# Changing a minibinder against a bacterial cell division inhibitor

The target is a bacterial cell division inhibitor, or possibly one domain of it.

Target sequence: MYYQFKREQILKTDINTIWKFASSPENLKIITPDYMNFKITTKDLKKSIYPGMIITYSVSPVFNFPMNWVTEITCVKDREYFVDVQKMGPYKMWHHQHFFEKKNQNILMTDIVTYIPPFGILGSIANIILIEKKLKAIFDYRENKMNLIFNN

Starting binder: SALETVEQQRAMVEAVLEEFPDDEELRRIARELRAIFEEARELLEADPDPDEERLEEIRERRRRALRRFLRYARRYERENQ

Computed backbone of the complex, before any changes:
């Protein structure tokens, strides 16, 4: 019914630096693959996230179908975690937790996505063979970009 | 709408076909579903209140194709971890 996708990455940085990067919505494009045609469409986008913030964007994630996506930032705990939720978009449900934890001299960044695909049984089949693979590719790209920014 | 839903389902099947160019079994199932969704699209575009017997025939073909697709997907999962 629902699925969960988890990624962990060690970043050679401090909590203040990674938090500033991750909590700035303008940086989403930097870590999103070009083929998704990602474009933030929010007018007067604030520089830092806050609980209740709405971020709108256009994207073509998995189905080659352009979608308008509306995200709400539902929870922010400074330098610890934040949560974003789909309010309008291609999934029946999409909930994304972002955690940042000091680990020795580094930061452990954890992404947990919990989602329900659209279209019932067809969506479940598509998750097994396609959607999870596409999510992995998106997060692989994100991991490579984060390595270039913070681990060099 | 029903028509918008069918279009999104067609798009999902097209994505499967694009991602798996060399899997003959998967492509055969996906092409069958594509044809079923195209027939549904055409019926809904031609008649906003289509004949229920025609709709049920399409639904039954879809159920059969989706069962085969699910069996394929479960096997794929086991073999690809």
């Amino acid at each position: 019914m629902y699925y969960q996708f988890k990624r962990e990455q060690i970043l050679k940085t401090d909590i203040n630096t990674i938090w500033k990067f991750a909590s700035s919505p303008e940086n989403l494009k930097i870590i999103t693959p070009d083929y998704m045609n990602f474009k933030i469409t929010t007018k007067d986008l604030k520089k830092s996230i806050y609980p209740g913030m709405i971020i709108t964007y256009s994207v073509s994630p998995v189905f080659n179908f352009p979608m308008n996506w509306v995200t709400e930032i539902t929870c922010v705990k400074d330098r610890e975690y934040f949560v974003d939720v789909q309010k309008m978009g291609p999934y029946k449900m999409w909930h994304h937790q972002h955690f940042f934890e000091k680990k020795n001299q580094n930061i452990l960044m954890t992404d947990i996505v919990t989602y329900i695909p659209p279209f019932g049984i067809l969506g479940s089949i598509a998750n097994i063979i396609l959607i999870e693979k596409k999510l992995k590719a998106i997060f692989d790209y994100r991991e490579n970009k984060m390595n270039l920014i913070f681990n060099n | 709408s029903a028509l918008e839903t069918v279009e999104q389902q067609r798009a999902m099947v097209e994505a499967v076909l694009e991602e798996f160019p060399d899997d003959e079994e998967l492509r055969r199932i996906a092409r069958e579903l594509r044809a079923i969704f195209e027939e549904a699209r055409e019926l809904l575009e031609a008649d906003p209140d289509p004949d229920e017997e025609r709709l049920e025939e399409i639904r039954e073909r879809r159920r059969r194709a989706l069962r085969r697709f699910l069996r394929y997907a479960r096997r794929y999962e086991r073999e690809n971890q």

Every structure and every effect on binding described here comes from computational prediction, and none has been measured.

## A15F/E18T

The starting binder is the first parent, the design to beat. In its first helix, Ala15 touches target Phe63, while Glu18 has no steady partner. What happens when they become phenylalanine and threonine?

The variant ranks worse and cannot be placed confidently on the target. A ring may crowd the space where alanine fits, though either change could be responsible.

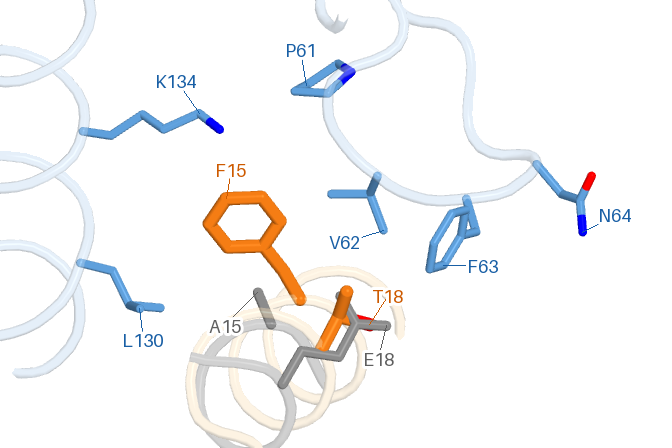
A15F/E18T near target Phe63, Asn64 and Leu130, with old side chains in gray, new ones in orange and target residues in blue. Here and below, any dashes link polar atoms that lie close in one sampled model; the text counts only contacts that most of the models share.

## E77V

Binder Glu77, in helix 3, only grazes target Ile128. How does valine fare in its place?

Predicted binding is weaker, and the change is dropped. No reliable complex emerges, and such a marginal contact does not explain the loss.

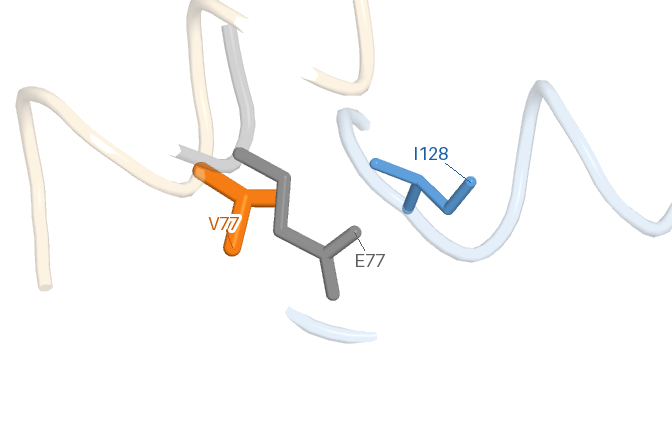
E77V beside target Ile128.

## A11Q/E19H

In binder helix 1, Ala11 has no steady contact, while Glu19 lies against target Leu130 and forms salt bridges with target Lys133 and Lys134. What do glutamine and histidine do here?

The pair is predicted to destabilize the complex, leaving its geometry uncertain, so the parent stays. Lost charge pairing or added bulk at position 11 could be to blame.

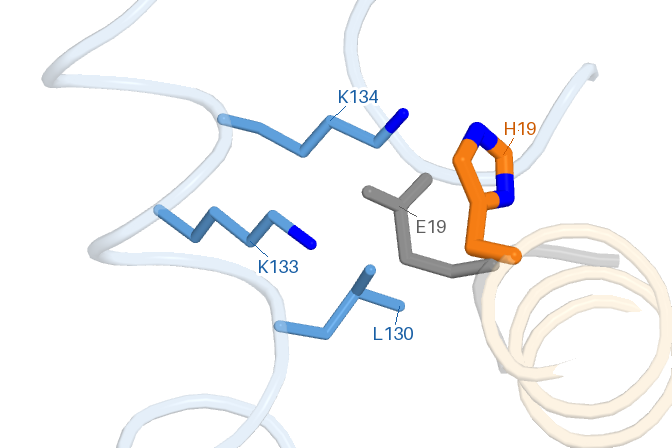
E19H, laid onto the parent's pose, near target Leu130, Lys133 and Lys134.

## F69M/E77Y

Binder Phe69 rests on target Leu122, Ile125 and Ile129, and Glu77, further along helix 3, skims target Ile128. How does a methionine and tyrosine version compare?

It is a poorer predicted binder, with no dependable placement, and is set aside. Removing the ring may loosen packing in this parent, but the tyrosine's effect cannot be separated out.

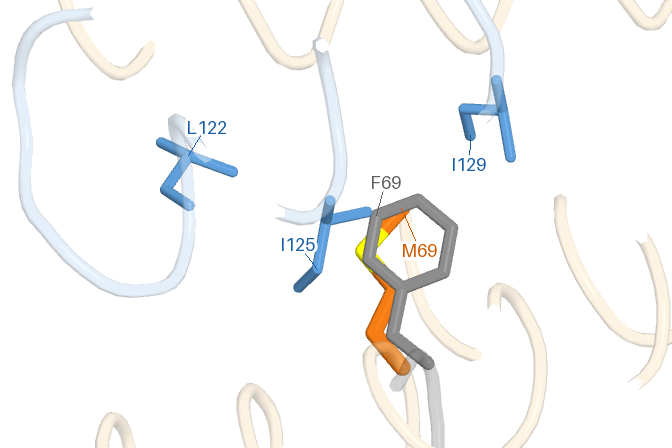
F69M among target Leu122, Ile125 and Ile129.

## R63D/F69L/E77V

This step puts leucine and valine at those same helix 3 positions, and aspartate in place of binder Arg63, which has no steady target contact. What is the effect?

The combination is predicted to impair binding and is not kept. Leucine offers less surface than phenylalanine and aspartate reverses a charge, but without a trustworthy structure the cause stays open.

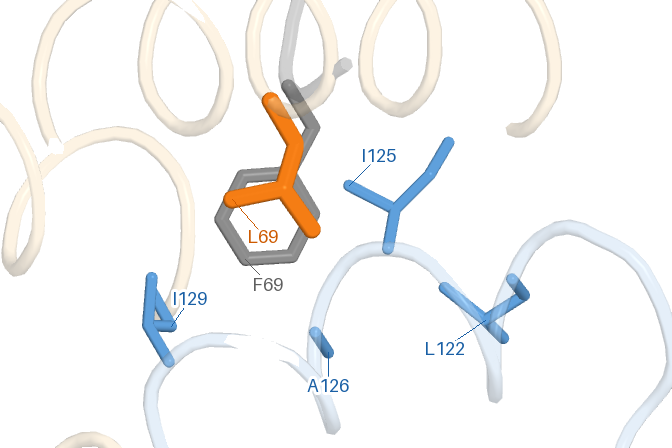
F69L with target Leu122, Ile125, Ala126 and Ile129.

## Q8V/A15W/E19D

Along binder helix 1, Gln8 meets target Phe65 and Phe119, Ala15 meets target Phe63, and Glu19 reaches target Leu130, Lys133 and Lys134. What follows from valine, tryptophan and aspartate?

Predicted binding is weaker, with no clear docking, and the parent remains. Tryptophan may be too large, or the shorter side chains at 8 and 19 may fall short of their partners.

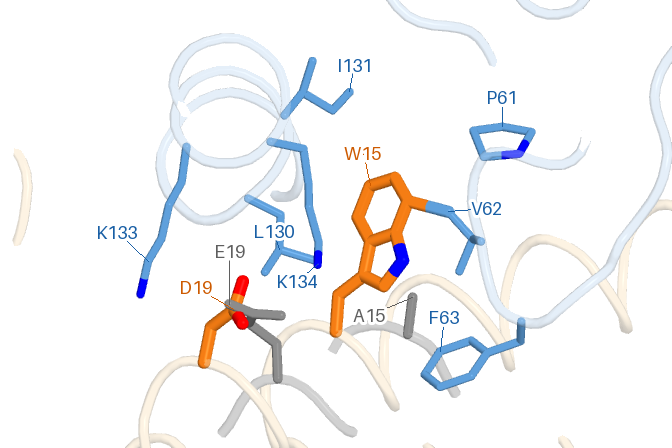
A15W/E19D near target Phe63, Leu130, Lys133 and Lys134.

## V16F/F20S/Y76L

Binder Val16 in helix 1, Phe20 in the following loop and Tyr76 in helix 3 all converge on target Ile129. How do phenylalanine, serine and leucine serve instead?

They rank worse, yield no reliable pose and are discarded. Serine plausibly removes nonpolar cover from Ile129, while a ring at 16 may crowd it.

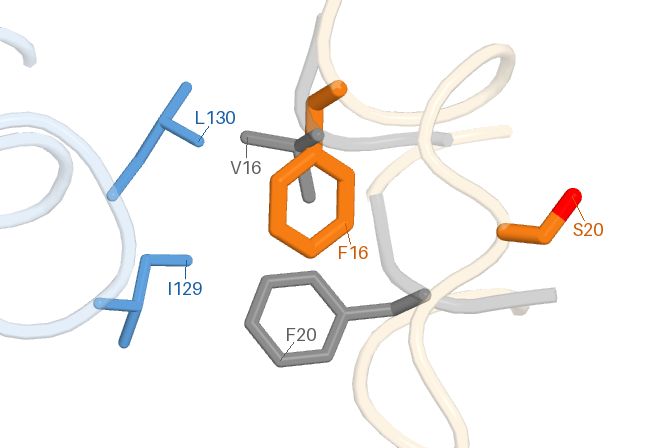
V16F/F20S, superimposed on the parent's pose, by target Ile129 and Leu130.

## A15Y/E18L/A73Y

Tyrosines replace binder Ala15, which touches target Phe63, and Ala73, which touches target Ile128 from helix 3. Binder Glu18, without a steady partner, becomes leucine. Where does this variant rank?

It ranks worse than the parent, which stays, and its position on the target is unresolved. Every aromatic tried at 15 has accompanied a loss, suggesting limited room, although none is tested alone.

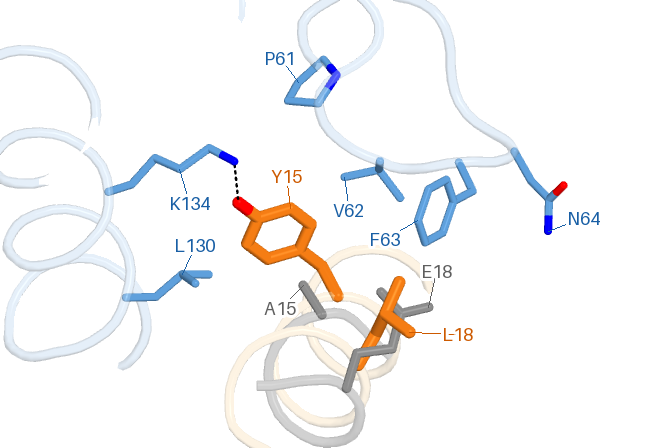
A15Y/E18L near target Phe63, Asn64 and Leu130.

## L26A/A73Y

Binder Leu26, in helix 2, lightly brushes target Ile129. What if it shrinks to alanine while binder Ala73, against target Ile128, becomes tyrosine?

Predicted binding is about the same, so the parent is retained. Tyr73 reaches both Ile128 and Ile129, while Ala26 has no steady contact. Binder Val13, Val16 and Glu19 gain packing, but Glu19 loses its bridge to target Lys134, and binder Phe37 and Phe69 leave target Leu122. The gains and losses may cancel.

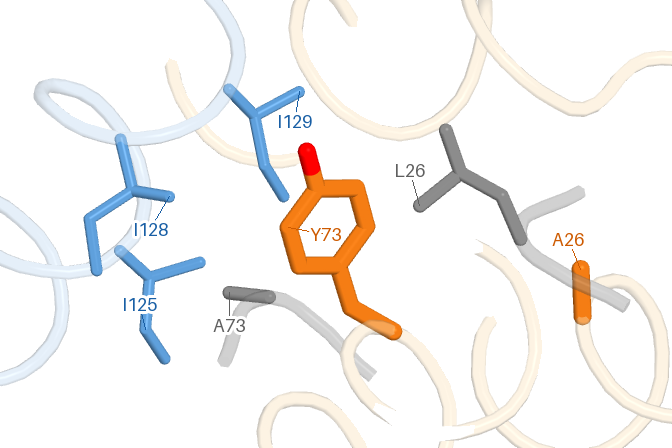
L26A/A73Y with target Ile125, Ile128 and Ile129.

## F20L

Phe20, in the binder's loop, leans on target Ile129. What does leucine alone do?

The change is predicted to destabilize the complex and is left behind. No convincing pose results. In this parent, the smaller side chain may cover Ile129 less well.

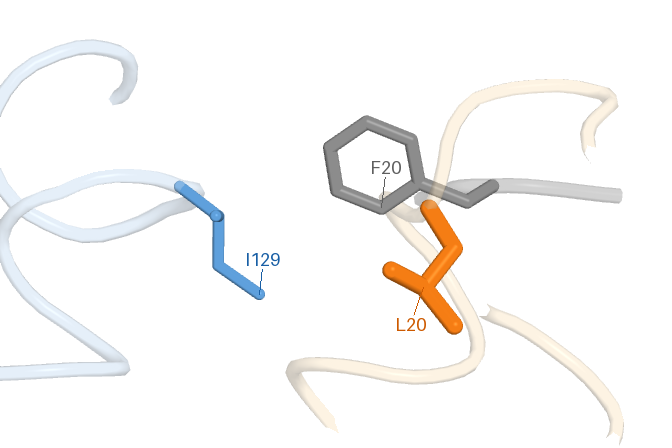
F20L, overlaid on the parent's pose, beside target Ile129.

## F20L/F69L/E77V

Leucines now replace both binder Phe20, on target Ile129, and Phe69, on target Leu122, Ile125 and Ile129. Valine replaces binder Glu77, at the edge of target Ile128. How do the changes behave together?

Predicted binding is far stronger, and this variant becomes the parent. Leu20 holds Ile129, Leu69 keeps only Ile125, and Val77 grazes Ile128 and Ile129. Binder Val13 gains target Leu122, and Val16 gains target Ile125 and Ala126. Binder Thr5 and Phe37 lose their packing, and Glu19 its bridge to target Lys134.

Trimming both rings may let helix 1 settle against the target's nonpolar helix. F20L and E77V each rank worse alone, and F69L appears in an earlier losing set, so the benefit seems to depend on the combination.

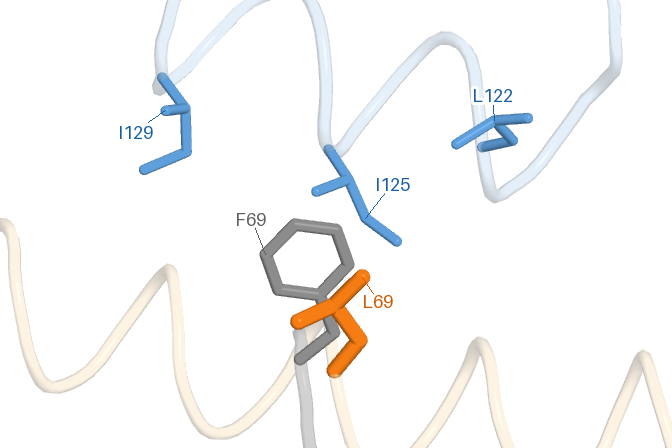
F69L facing target Leu122, Ile125 and Ile129.

## L20E

Binder Leu20 now sits against target Ile129. What comes of glutamate at this loop position?

The result is a far poorer predicted binder with no credible placement, so Leu20 stays. A carboxylate is probably costly to bury against isoleucine, which offers it neither a countercharge nor a side-chain hydrogen bond.

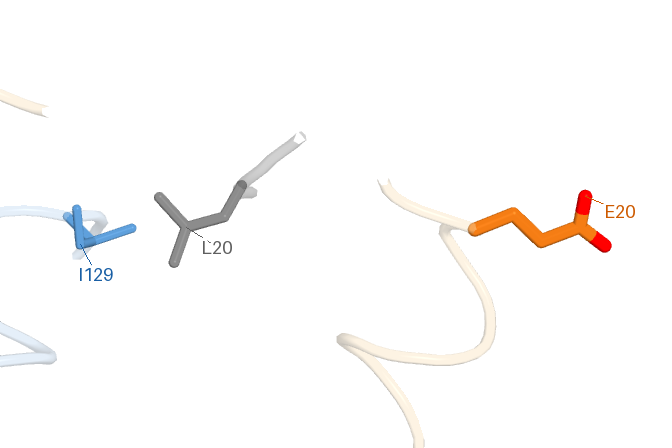
L20E, laid onto the parent's pose, next to target Ile129.

## R74W

In binder helix 3, Arg74 hardly reaches target Ile128. Does tryptophan make a difference?

The ranking is essentially unchanged, and Arg74 is kept. Tryptophan does lie against Ile128, but this added contact apparently brings little net benefit.

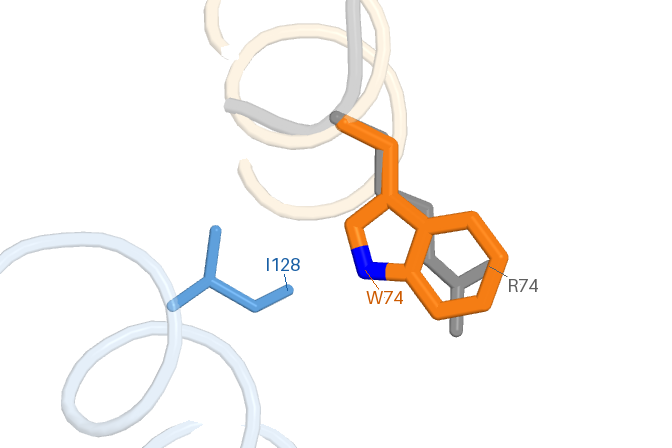
R74W beside target Ile128.

## E19H

In this parent, Glu19 of helix 1 touches target Ile129 and Leu130 and pairs with target Lys133. How does histidine perform on its own?

It is predicted to improve binding and is carried forward. His19 touches only Leu130, the salt bridge is gone, and binder Val16 loses its contact with Leu130. These contacts do not explain the gain, though a mostly neutral ring may sit more easily than a charge beside leucine. The earlier loss with E19H involves both A11Q and a different parent.

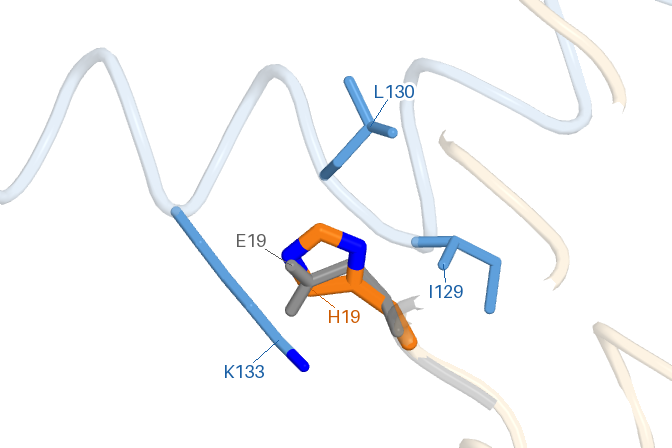
E19H with target Ile129, Leu130 and Lys133.

## M12R/Y76A

Binder Met12, in helix 1, nestles among target Phe63, Pro118, Phe119, Leu122 and Ala126, while Tyr76 in helix 3 just brushes target Ile129. What do arginine and alanine bring?

Predicted binding is far weaker, no reliable complex forms, and neither change is kept. Putting a charge in methionine's oily pocket is the likelier cause, though this step does not isolate it.

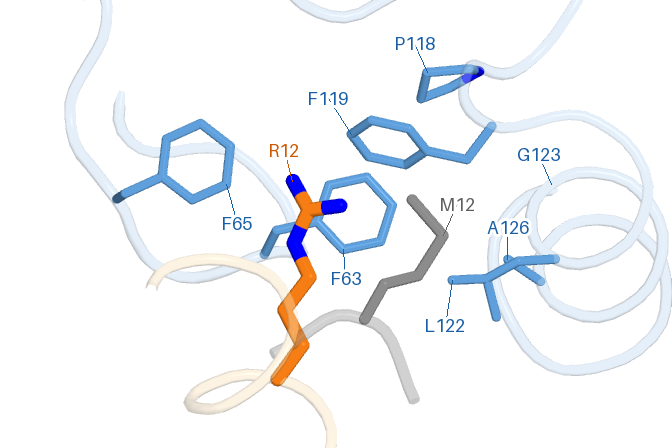
M12R, superimposed on the parent's pose, amid target Phe63, Pro118, Phe119, Leu122 and Ala126.

## Y76V

What if binder Tyr76, with its slight hold on target Ile129, alone becomes valine?

The variant ranks about level with the parent, which stays. Val76 has no steady contact. Binder Val16 gains target Leu130 and Arg67 gains target Ile121, while binder Ala73 loses target Ile128. The ring seems dispensable here, which supports suspecting M12R in the previous step.

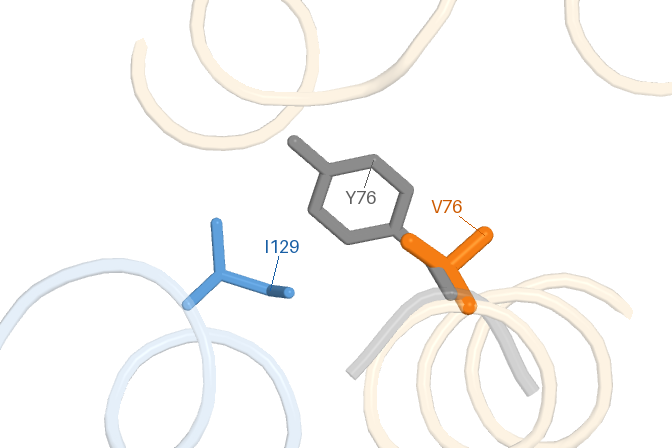
Y76V near target Ile129.

## R63D/L69M

In binder helix 3, Arg63 skims target Ile121 and Leu69 rests on target Ile125. What happens with aspartate and methionine?

Together they are predicted to stabilize the complex, and both are kept. Asp63 lies against Ile121 and Met69 retains Ile125. Binder Leu70 gains target Ser124, while binder Val16 loses Ile125. A shorter residue at 63 or a more flexible one at 69 may ease the helix into place. Each also appears in a losing variant of the starting binder, so context probably matters.

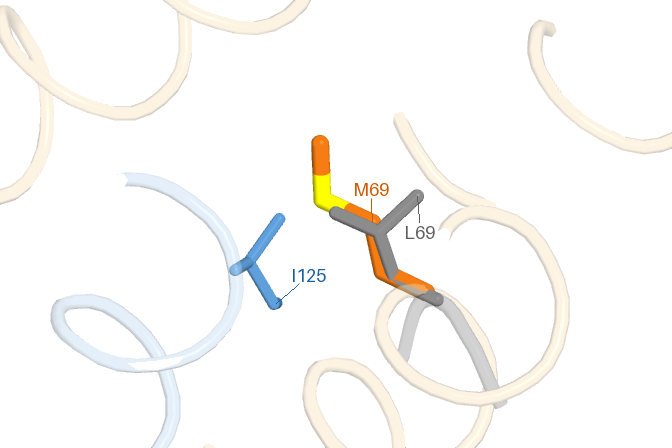
L69M against target Ile125.

## F20L/E77V/E19H/R63D/F69M

The best design overall carries these changes from the start. It is a far better predicted binder than the starting design, with a confidently modelled interface.

Final binder: SALETVEQQRAMVEAVLEHLPDDEELRRIARELRAIFEEARELLEADPDPDEERLEEIRERRDRALRRMLRYARRYVRENQ

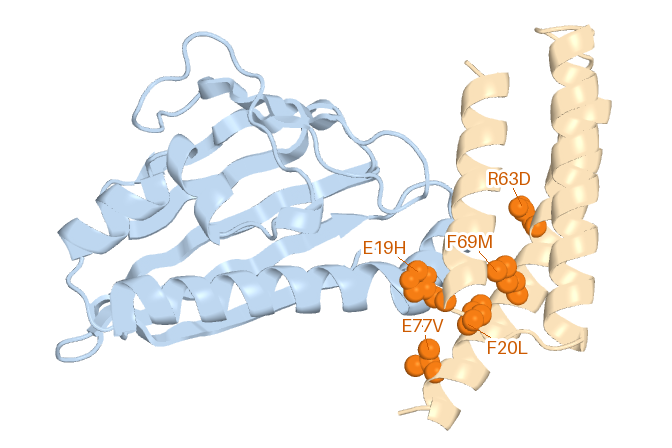
The whole final complex, with the target in pale blue, the binder in pale orange and side chains that differ from the start as orange spheres.

## What this target wants from a binder

The predictions favor a mostly nonpolar face built from binder helices 1 and 3. On helix 1, flexible Met12 fills the pocket around target Phe63, Phe119 and Leu122, flanked by binder Gln8, Gln9 and Val13. Small binder residues Ala11 and Ala15 lie along the target's loop, with a backbone hydrogen bond linking Ala11 to target Asn64.

Against the target helix from Ile121 to Leu130, modestly sized nonpolar side chains are favored as a set: binder Val16, Leu20, Leu66, Met69, Leu70 and Ala73. At the edges, histidine outranks glutamate at binder position 19 in the later parent, and Asp63 is favored together with Met69.

The predictions argue against glutamate at binder position 20 and, less directly, against arginine at 12 and aromatics at 15. Large rings at 73, 74 and 76 show no clear benefit. Changes are best judged in combination, since one that weakens predicted binding alone can belong to a set that greatly strengthens it.